User: The target is a STAS domain-containing protein from an unclassified Embleya, possibly just one domain of it: MYSCPSFTVTTVLAASSAVITVSGEIDVDAVPELEFALDRCLDQRSGVIRLDLGAVRFCDCAGLSALLRARLRAYGLGSTLLLHDVPPAVARLLTLTETDELFERRVAAA

The starting nanobody is: DVQLQASGGGSVQAGGSLRLSCVASQNLSRFKIVGWYRQVPGSQRERVALIIVDLAILAGSVEGRFTISRDNAKNSIYLQMNNLKPEDSAVYYCRAANPNDYWGQGTQVTVSS

Structure prediction before any mutation:
Amino acid sequence: MYSCPSFTVTTVLAASSAVITVSGEIDVDAVPELEFALDRCLDQRSGVIRLDLGAVRFCDCAGLSALLRARLRAYGLGSTLLLHDVPPAVARLLTLTETDELFERRVAAA
Amino acid sequence: DVQLQASGGGSVQAGGSLRLSCVASQNLSRFKIVGWYRQVPGSQRERVALIIVDLAILAGSVEGRFTISRDNAKNSIYLQMNNLKPEDSAVYYCRAANPNDYWGQGTQVTVSS
Repeated sequence: MYSCPSFTVTTVLAASSAVITVSGEIDVDAVPELEFALDRCLDQRSGVIRLDLGAVRFCDCAGLSALLRARLRAYGLGSTLLLHDVPPAVARLLTLTETDELFERRVAAA
Repeated sequence: DVQLQASGGGSVQAGGSLRLSCVASQNLSRFKIVGWYRQVPGSQRERVALIIVDLAILAGSVEGRFTISRDNAKNSIYLQMNNLKPEDSAVYYCRAANPNDYWGQGTQVTVSS
């Protein structure tokens, strides 16, 4: 059960794709619900999963770890996880940890 | 403030192994990000391995050969380096962050022929 309006996640599943929209704060309390949504999409073998982060206002290391875990798992299963509309709160952590290369490498389809 | 002391570097033949250690002066468990970086003279420092909370991330060039771990009881961060190659030669630096950065002094790894 998530806290009041500090975190929400909604998922739209299609035949071969999914869109997950996240808002609020991605911290340790949000991780279980976020990972459950991602696991649903991965379990159904969505070929492309779009994770919309545009309404995320806060992300800590627990949140970053969950996002990176999901991206690595998707790659291992042959799914594409796209981080869409990445806000400053998430981008800063990716830069600080120098893990943005994982994102760019997985997005580049050449 | 925390002080990080790196050790375990040295010279080894290609195919060999080394284990790097980094000891923190205070309780390591408060640091959510720990890792190892390396630098060859004239190049920028590059990430080798990181633990973010409970997730280990390895550089592609060392995946399958290196393992990062931490032991909070010993305030230590380790890098096990197997099947070493000449291109792994560098000064290796440990890092701990929460999120302020703290860096070790470096330990030289030299892999020959």

Where does it sit?

Expert: On a mostly helical patch of the target that includes C61, S65, T97, several leucines and the charged R69, R92 and E101. Numbering runs sequentially along each chain, without an antibody scheme, and all mutations are in the nanobody. Every structure and outcome here is computed, and none is measured.

User: What does K32→D do?

Expert: Predicted affinity is higher, making this mutant the current lead. Both side chains rest against target C61 from CDR1, so the contacts offer no explanation. Removing a long, positively charged side chain may be what helps.

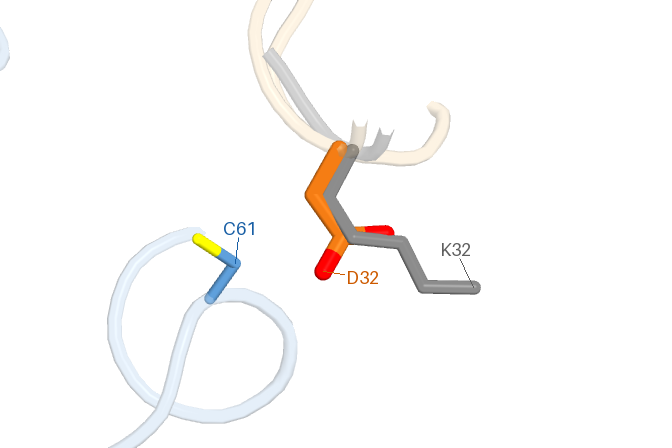
K32→D beside target C61, with the old side chain gray, the new one orange and target residues blue. Each close-up shows one of several predicted models, with close polar atoms joined by dashes; only those that persist from model to model count as bonds in the text.

User: And L55→F?

Expert: Predicted affinity is about the same, so the lead stays. The CDR2 ring covers target L68, R69 and L72, as leucine does. Nearby, binder I52 loses its backbone hydrogen bond to target S65, and binder I57 leaves target L72.

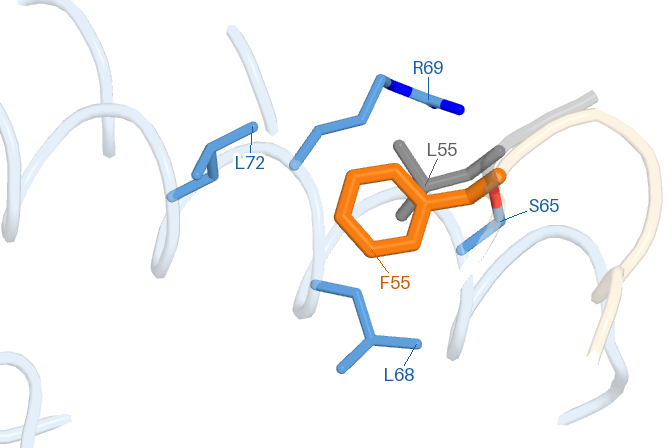
L55→F with target S65, L68, R69 and L72.

User: What about I33→M?

Expert: It lowers predicted affinity. In CDR1, isoleucine touches target C61, L96 and T97, while methionine keeps only T97, a contact that binder L50 loses. A compact, branched side chain probably fits better than a flexible one.

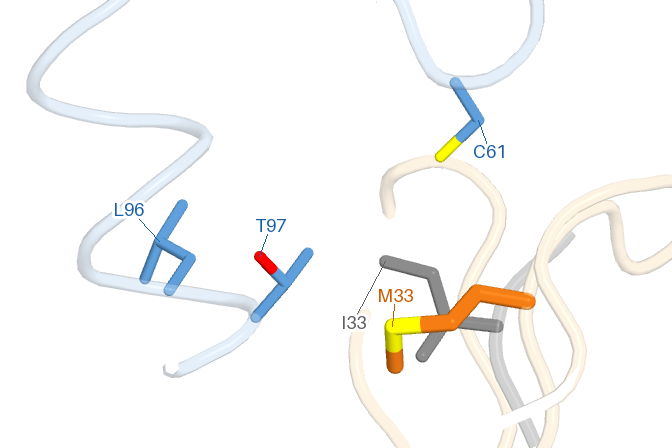
I33→M with target C61, L96 and T97.

User: D32→S + I33→T?

Expert: Predicted affinity is far lower, and no reliable binding arrangement emerges. Polar threonine may be a poor substitute for isoleucine against target C61, L96 and T97, but the two mutations cannot be separated here.

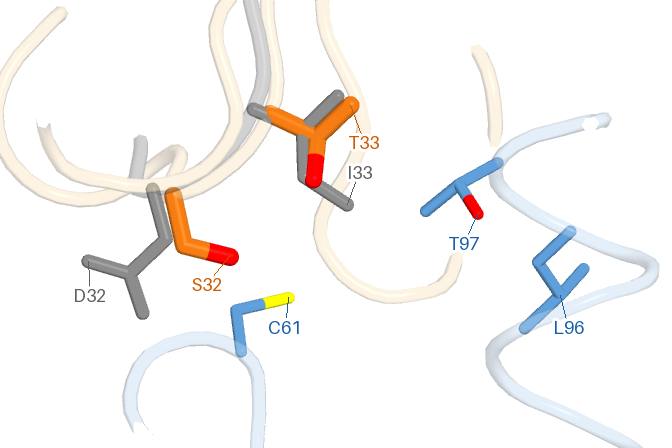
D32→S + I33→T with target C61, L96 and T97.

User: How does L55→F + N98→E fare?

Expert: Much higher predicted affinity makes it the current lead. Binder N98 in CDR3 has no stable contact, whereas glutamate lies against target C61 and L96 and forms a salt bridge with target R92. Framework R47 also gains a backbone hydrogen bond with the target's own E98. Binder F55 keeps leucine's partners, and since L55→F alone changes little, the glutamate probably drives the gain.

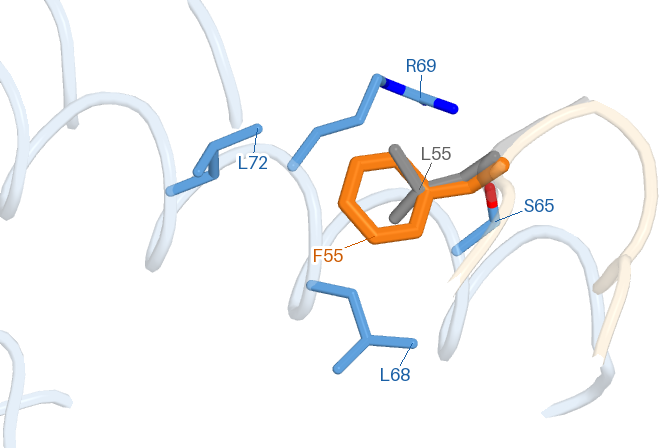
L55→F, one mutation of the pair, with target S65, L68, R69 and L72.

User: I33→Y + I52→F?

Expert: Predicted affinity falls sharply, and the nanobody's placement becomes uncertain. In the lead, binder I33 meets target C61 and T97, and binder I52 in CDR2 meets target L64 and T97. Aromatic rings may be too bulky here, though either mutation could be responsible.

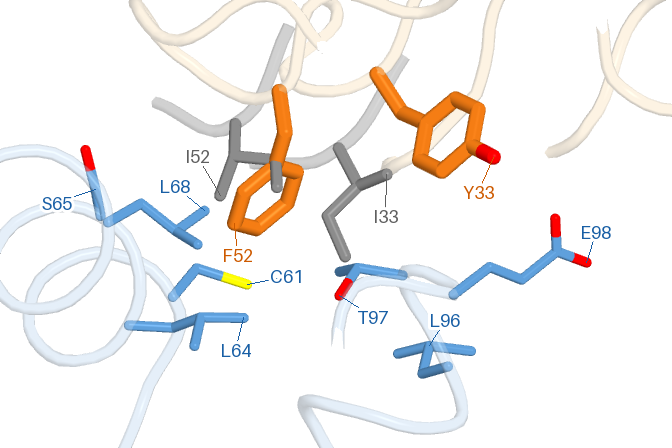
I33→Y + I52→F with target C61, L64, S65, L68, L96, T97 and E98.

User: What happens with E98→D?

Expert: Predicted affinity is much lower. Aspartate keeps the charge but loses the salt bridge to target R92 and the packing against target C61 and L96. Being one carbon shorter, it apparently cannot reach.

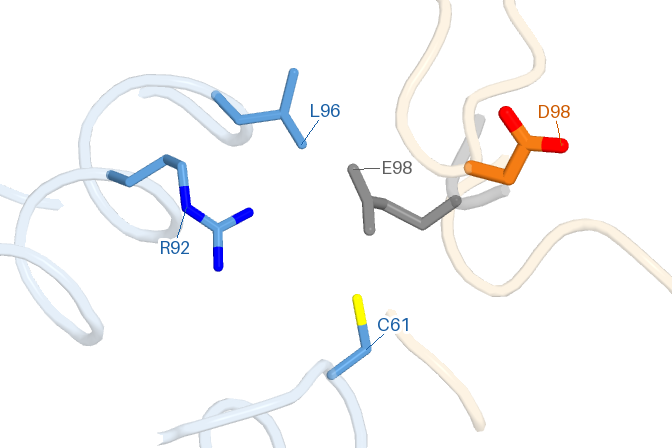
Binder E98→D with target C61, R92 and L96.

User: F55→M?

Expert: Predicted affinity hardly moves, so F55 stays. Methionine covers the same target L68, R69 and L72, suggesting that this surface accepts hydrophobic side chains of different shapes.

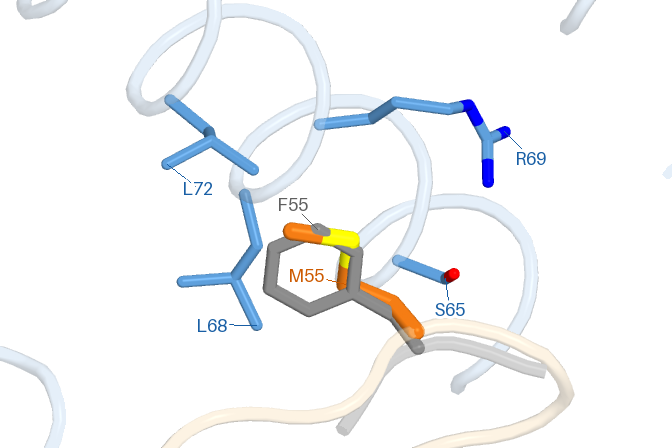
F55→M with target S65, L68, R69 and L72.

User: And L50→S + I57→M?

Expert: This CDR2 pair has lower predicted affinity. Serine gives up leucine's contact with target T97, and methionine trades target L68 and L102 for T99. Either loss of hydrophobic packing could account for it.

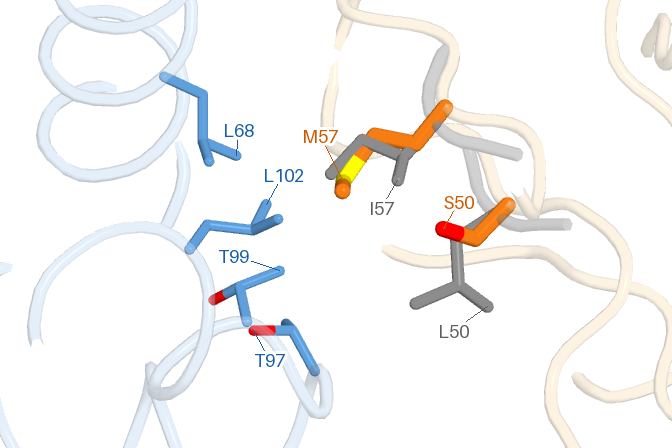
L50→S + I57→M with target L68, T97, T99 and L102.

User: L50→T + D54→N?

Expert: Predicted affinity drops. Threonine at 50 also fails to hold target T97. At CDR2 position 54, asparagine keeps the hydrogen bond to target S65, but the salt bridge to target R69 becomes a neutral hydrogen bond. Both changes are plausible costs.

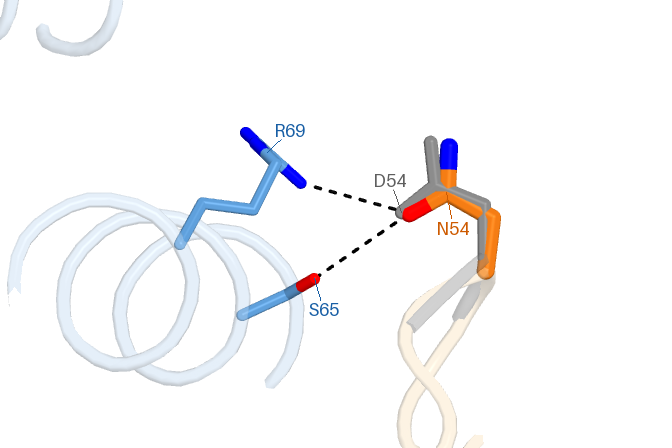
D54→N, one mutation of the pair, with target S65 and R69.

User: What about I52→V + D101→N?

Expert: Predicted affinity is essentially unchanged, and the lead stands. Valine keeps target L64 and the backbone hydrogen bond to S65, and swaps packing on T97 for C61, S65 and L68, so a smaller branched residue seems to fit. Binder D101 in CDR3 only grazes target L96, leaving asparagine little to lose.

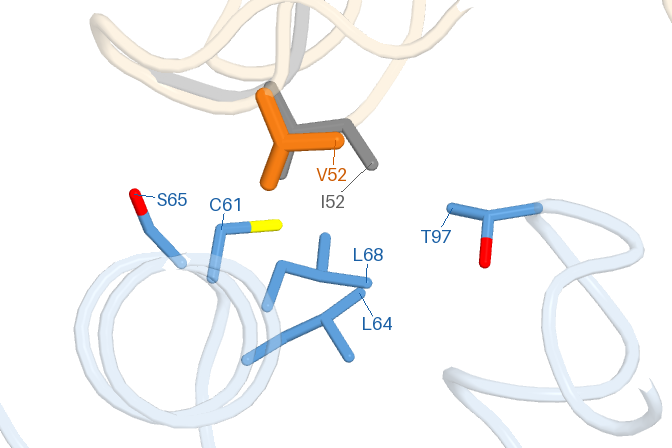
I52→V, one mutation of the pair, with target C61, L64, S65, L68 and T97.

User: F55→Y?

Expert: Predicted affinity is similar, so phenylalanine remains. Tyrosine lies over the same target L68, R69 and L72, and its hydroxyl adds no hydrogen bond to the target.

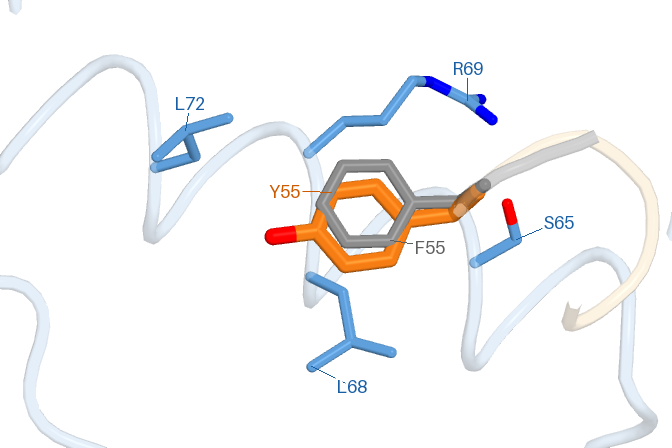
F55→Y with target S65, L68, R69 and L72.

User: L58→Y?

Expert: There is no real change in predicted affinity, and L58 stays. Although this position is in CDR2, neither side chain makes lasting contact with the target.

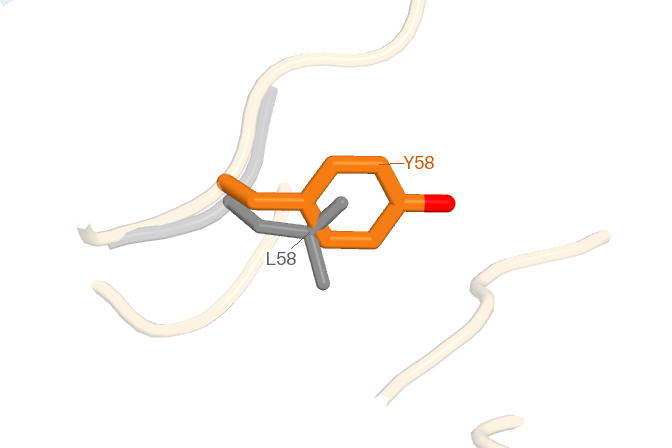
L58→Y, with no target residue near enough to be drawn.

User: How about I52→Y?

Expert: Predicted affinity is far lower, with no dependable placement on the target. Isoleucine nestles against target L64 and T97 while its backbone bonds to target S65. With valine tolerated and both aromatic mutants faring badly, the likely reason is lack of room.

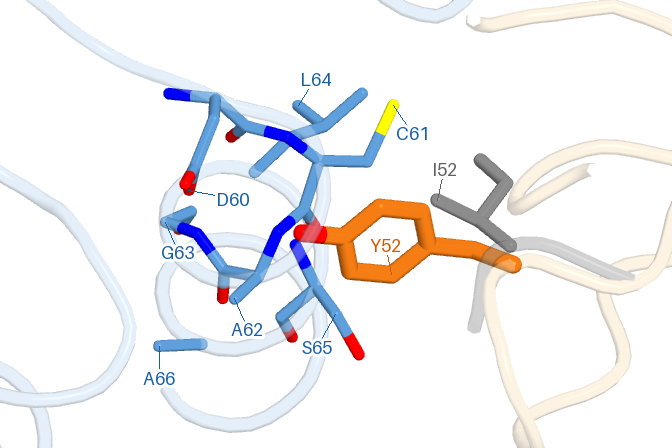
I52→Y laid onto the earlier design's pose, with target D60, C61, A62, G63, L64, S65 and A66.

User: D54→N + E98→D?

Expert: Together they give much lower predicted affinity. The salt bridges to target R69 and R92 both disappear, though asparagine still hydrogen-bonds to target S65 and R69. E98→D alone causes a large drop, so this says little about position 54.

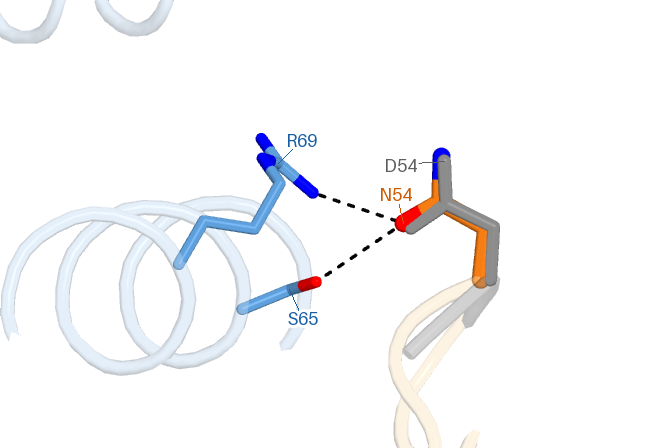
D54→N, one mutation of the pair, with target S65 and R69.

User: What does I57→L do?

Expert: Predicted affinity is higher, and this mutant becomes the current lead. Leucine keeps target L102 but loses target L68, so the contacts do not account for the gain. Its different branching may simply sit more comfortably.

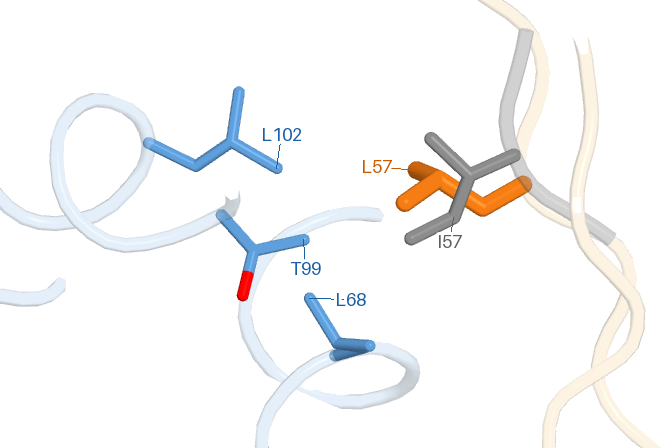
I57→L with target L68, T99 and L102.

User: F55→L + L57→D?

Expert: Predicted affinity is far lower. Leucine at 55 keeps the ring's partners, but aspartate at 57 only brushes target L72 and L102. Around target T97, binder R47 and I52 lose contacts while binder Y37 gains one. Since leucine and phenylalanine perform alike at 55 earlier, the likelier cause is a charge placed beside target leucines.

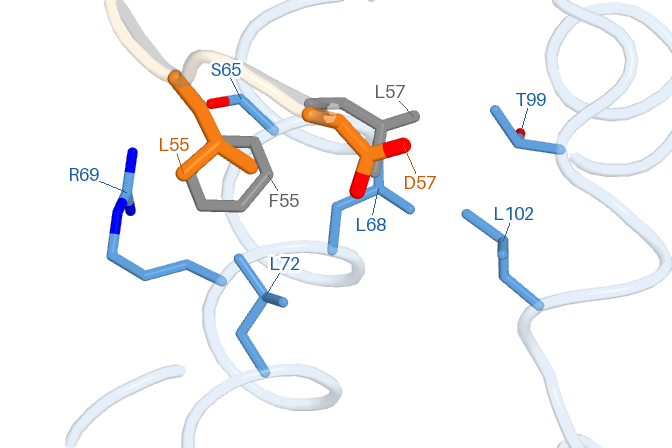
F55→L + L57→D with target S65, L68, R69, L72, T99 and L102.

User: And D32→G?

Expert: Predicted affinity holds about level, so D32 stays. Glycine scarcely reaches target C61, which suggests that the earlier gain comes from removing lysine more than from adding an acid.

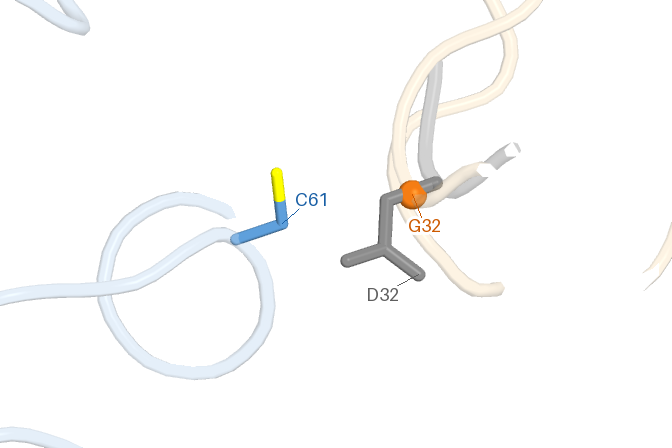
D32→G beside target C61.

User: Which design comes out best overall?

Expert: The one carrying K32→D + L55→F + I57→L + N98→E, with a confidently modelled interface and far higher predicted affinity than the start: DVQLQASGGGSVQAGGSLRLSCVASQNLSRFDIVGWYRQVPGSQRERVALIIVDFALLAGSVEGRFTISRDNAKNSIYLQMNNLKPEDSAVYYCRAAEPNDYWGQGTQVTVSS

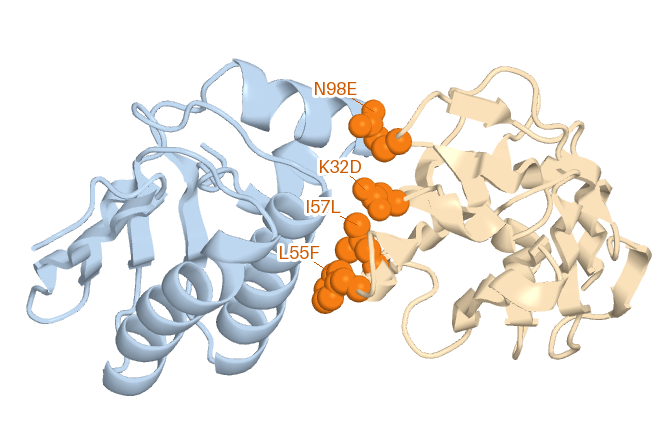
The whole final complex, with the target pale blue, the binder pale orange and side chains that differ from the start as orange spheres.

User: So what does this target want from a binder?

Expert: The predictions most clearly favor glutamate at binder position 98, long enough to lie across target C61 and L96 and pair with target R92. They also favor compact hydrophobic residues: isoleucine at 33 against target C61, isoleucine or valine at 52 against target L64, and leucine at 57 against target L102. Position 55 covers target L68, R69 and L72 about equally well with leucine, phenylalanine, methionine or tyrosine.

Binder L50 on target T97 and binder D54 paired with target R69 look worth keeping, though they are only changed alongside other mutations. Binder R47 pairs with target E101 and binder R95 bonds to the backbone of target L96, but neither is varied.

The predictions argue against lysine at 32, methionine at 33, an aromatic ring at 52, the shorter aspartate at 98 and, probably, an acidic side chain at 57.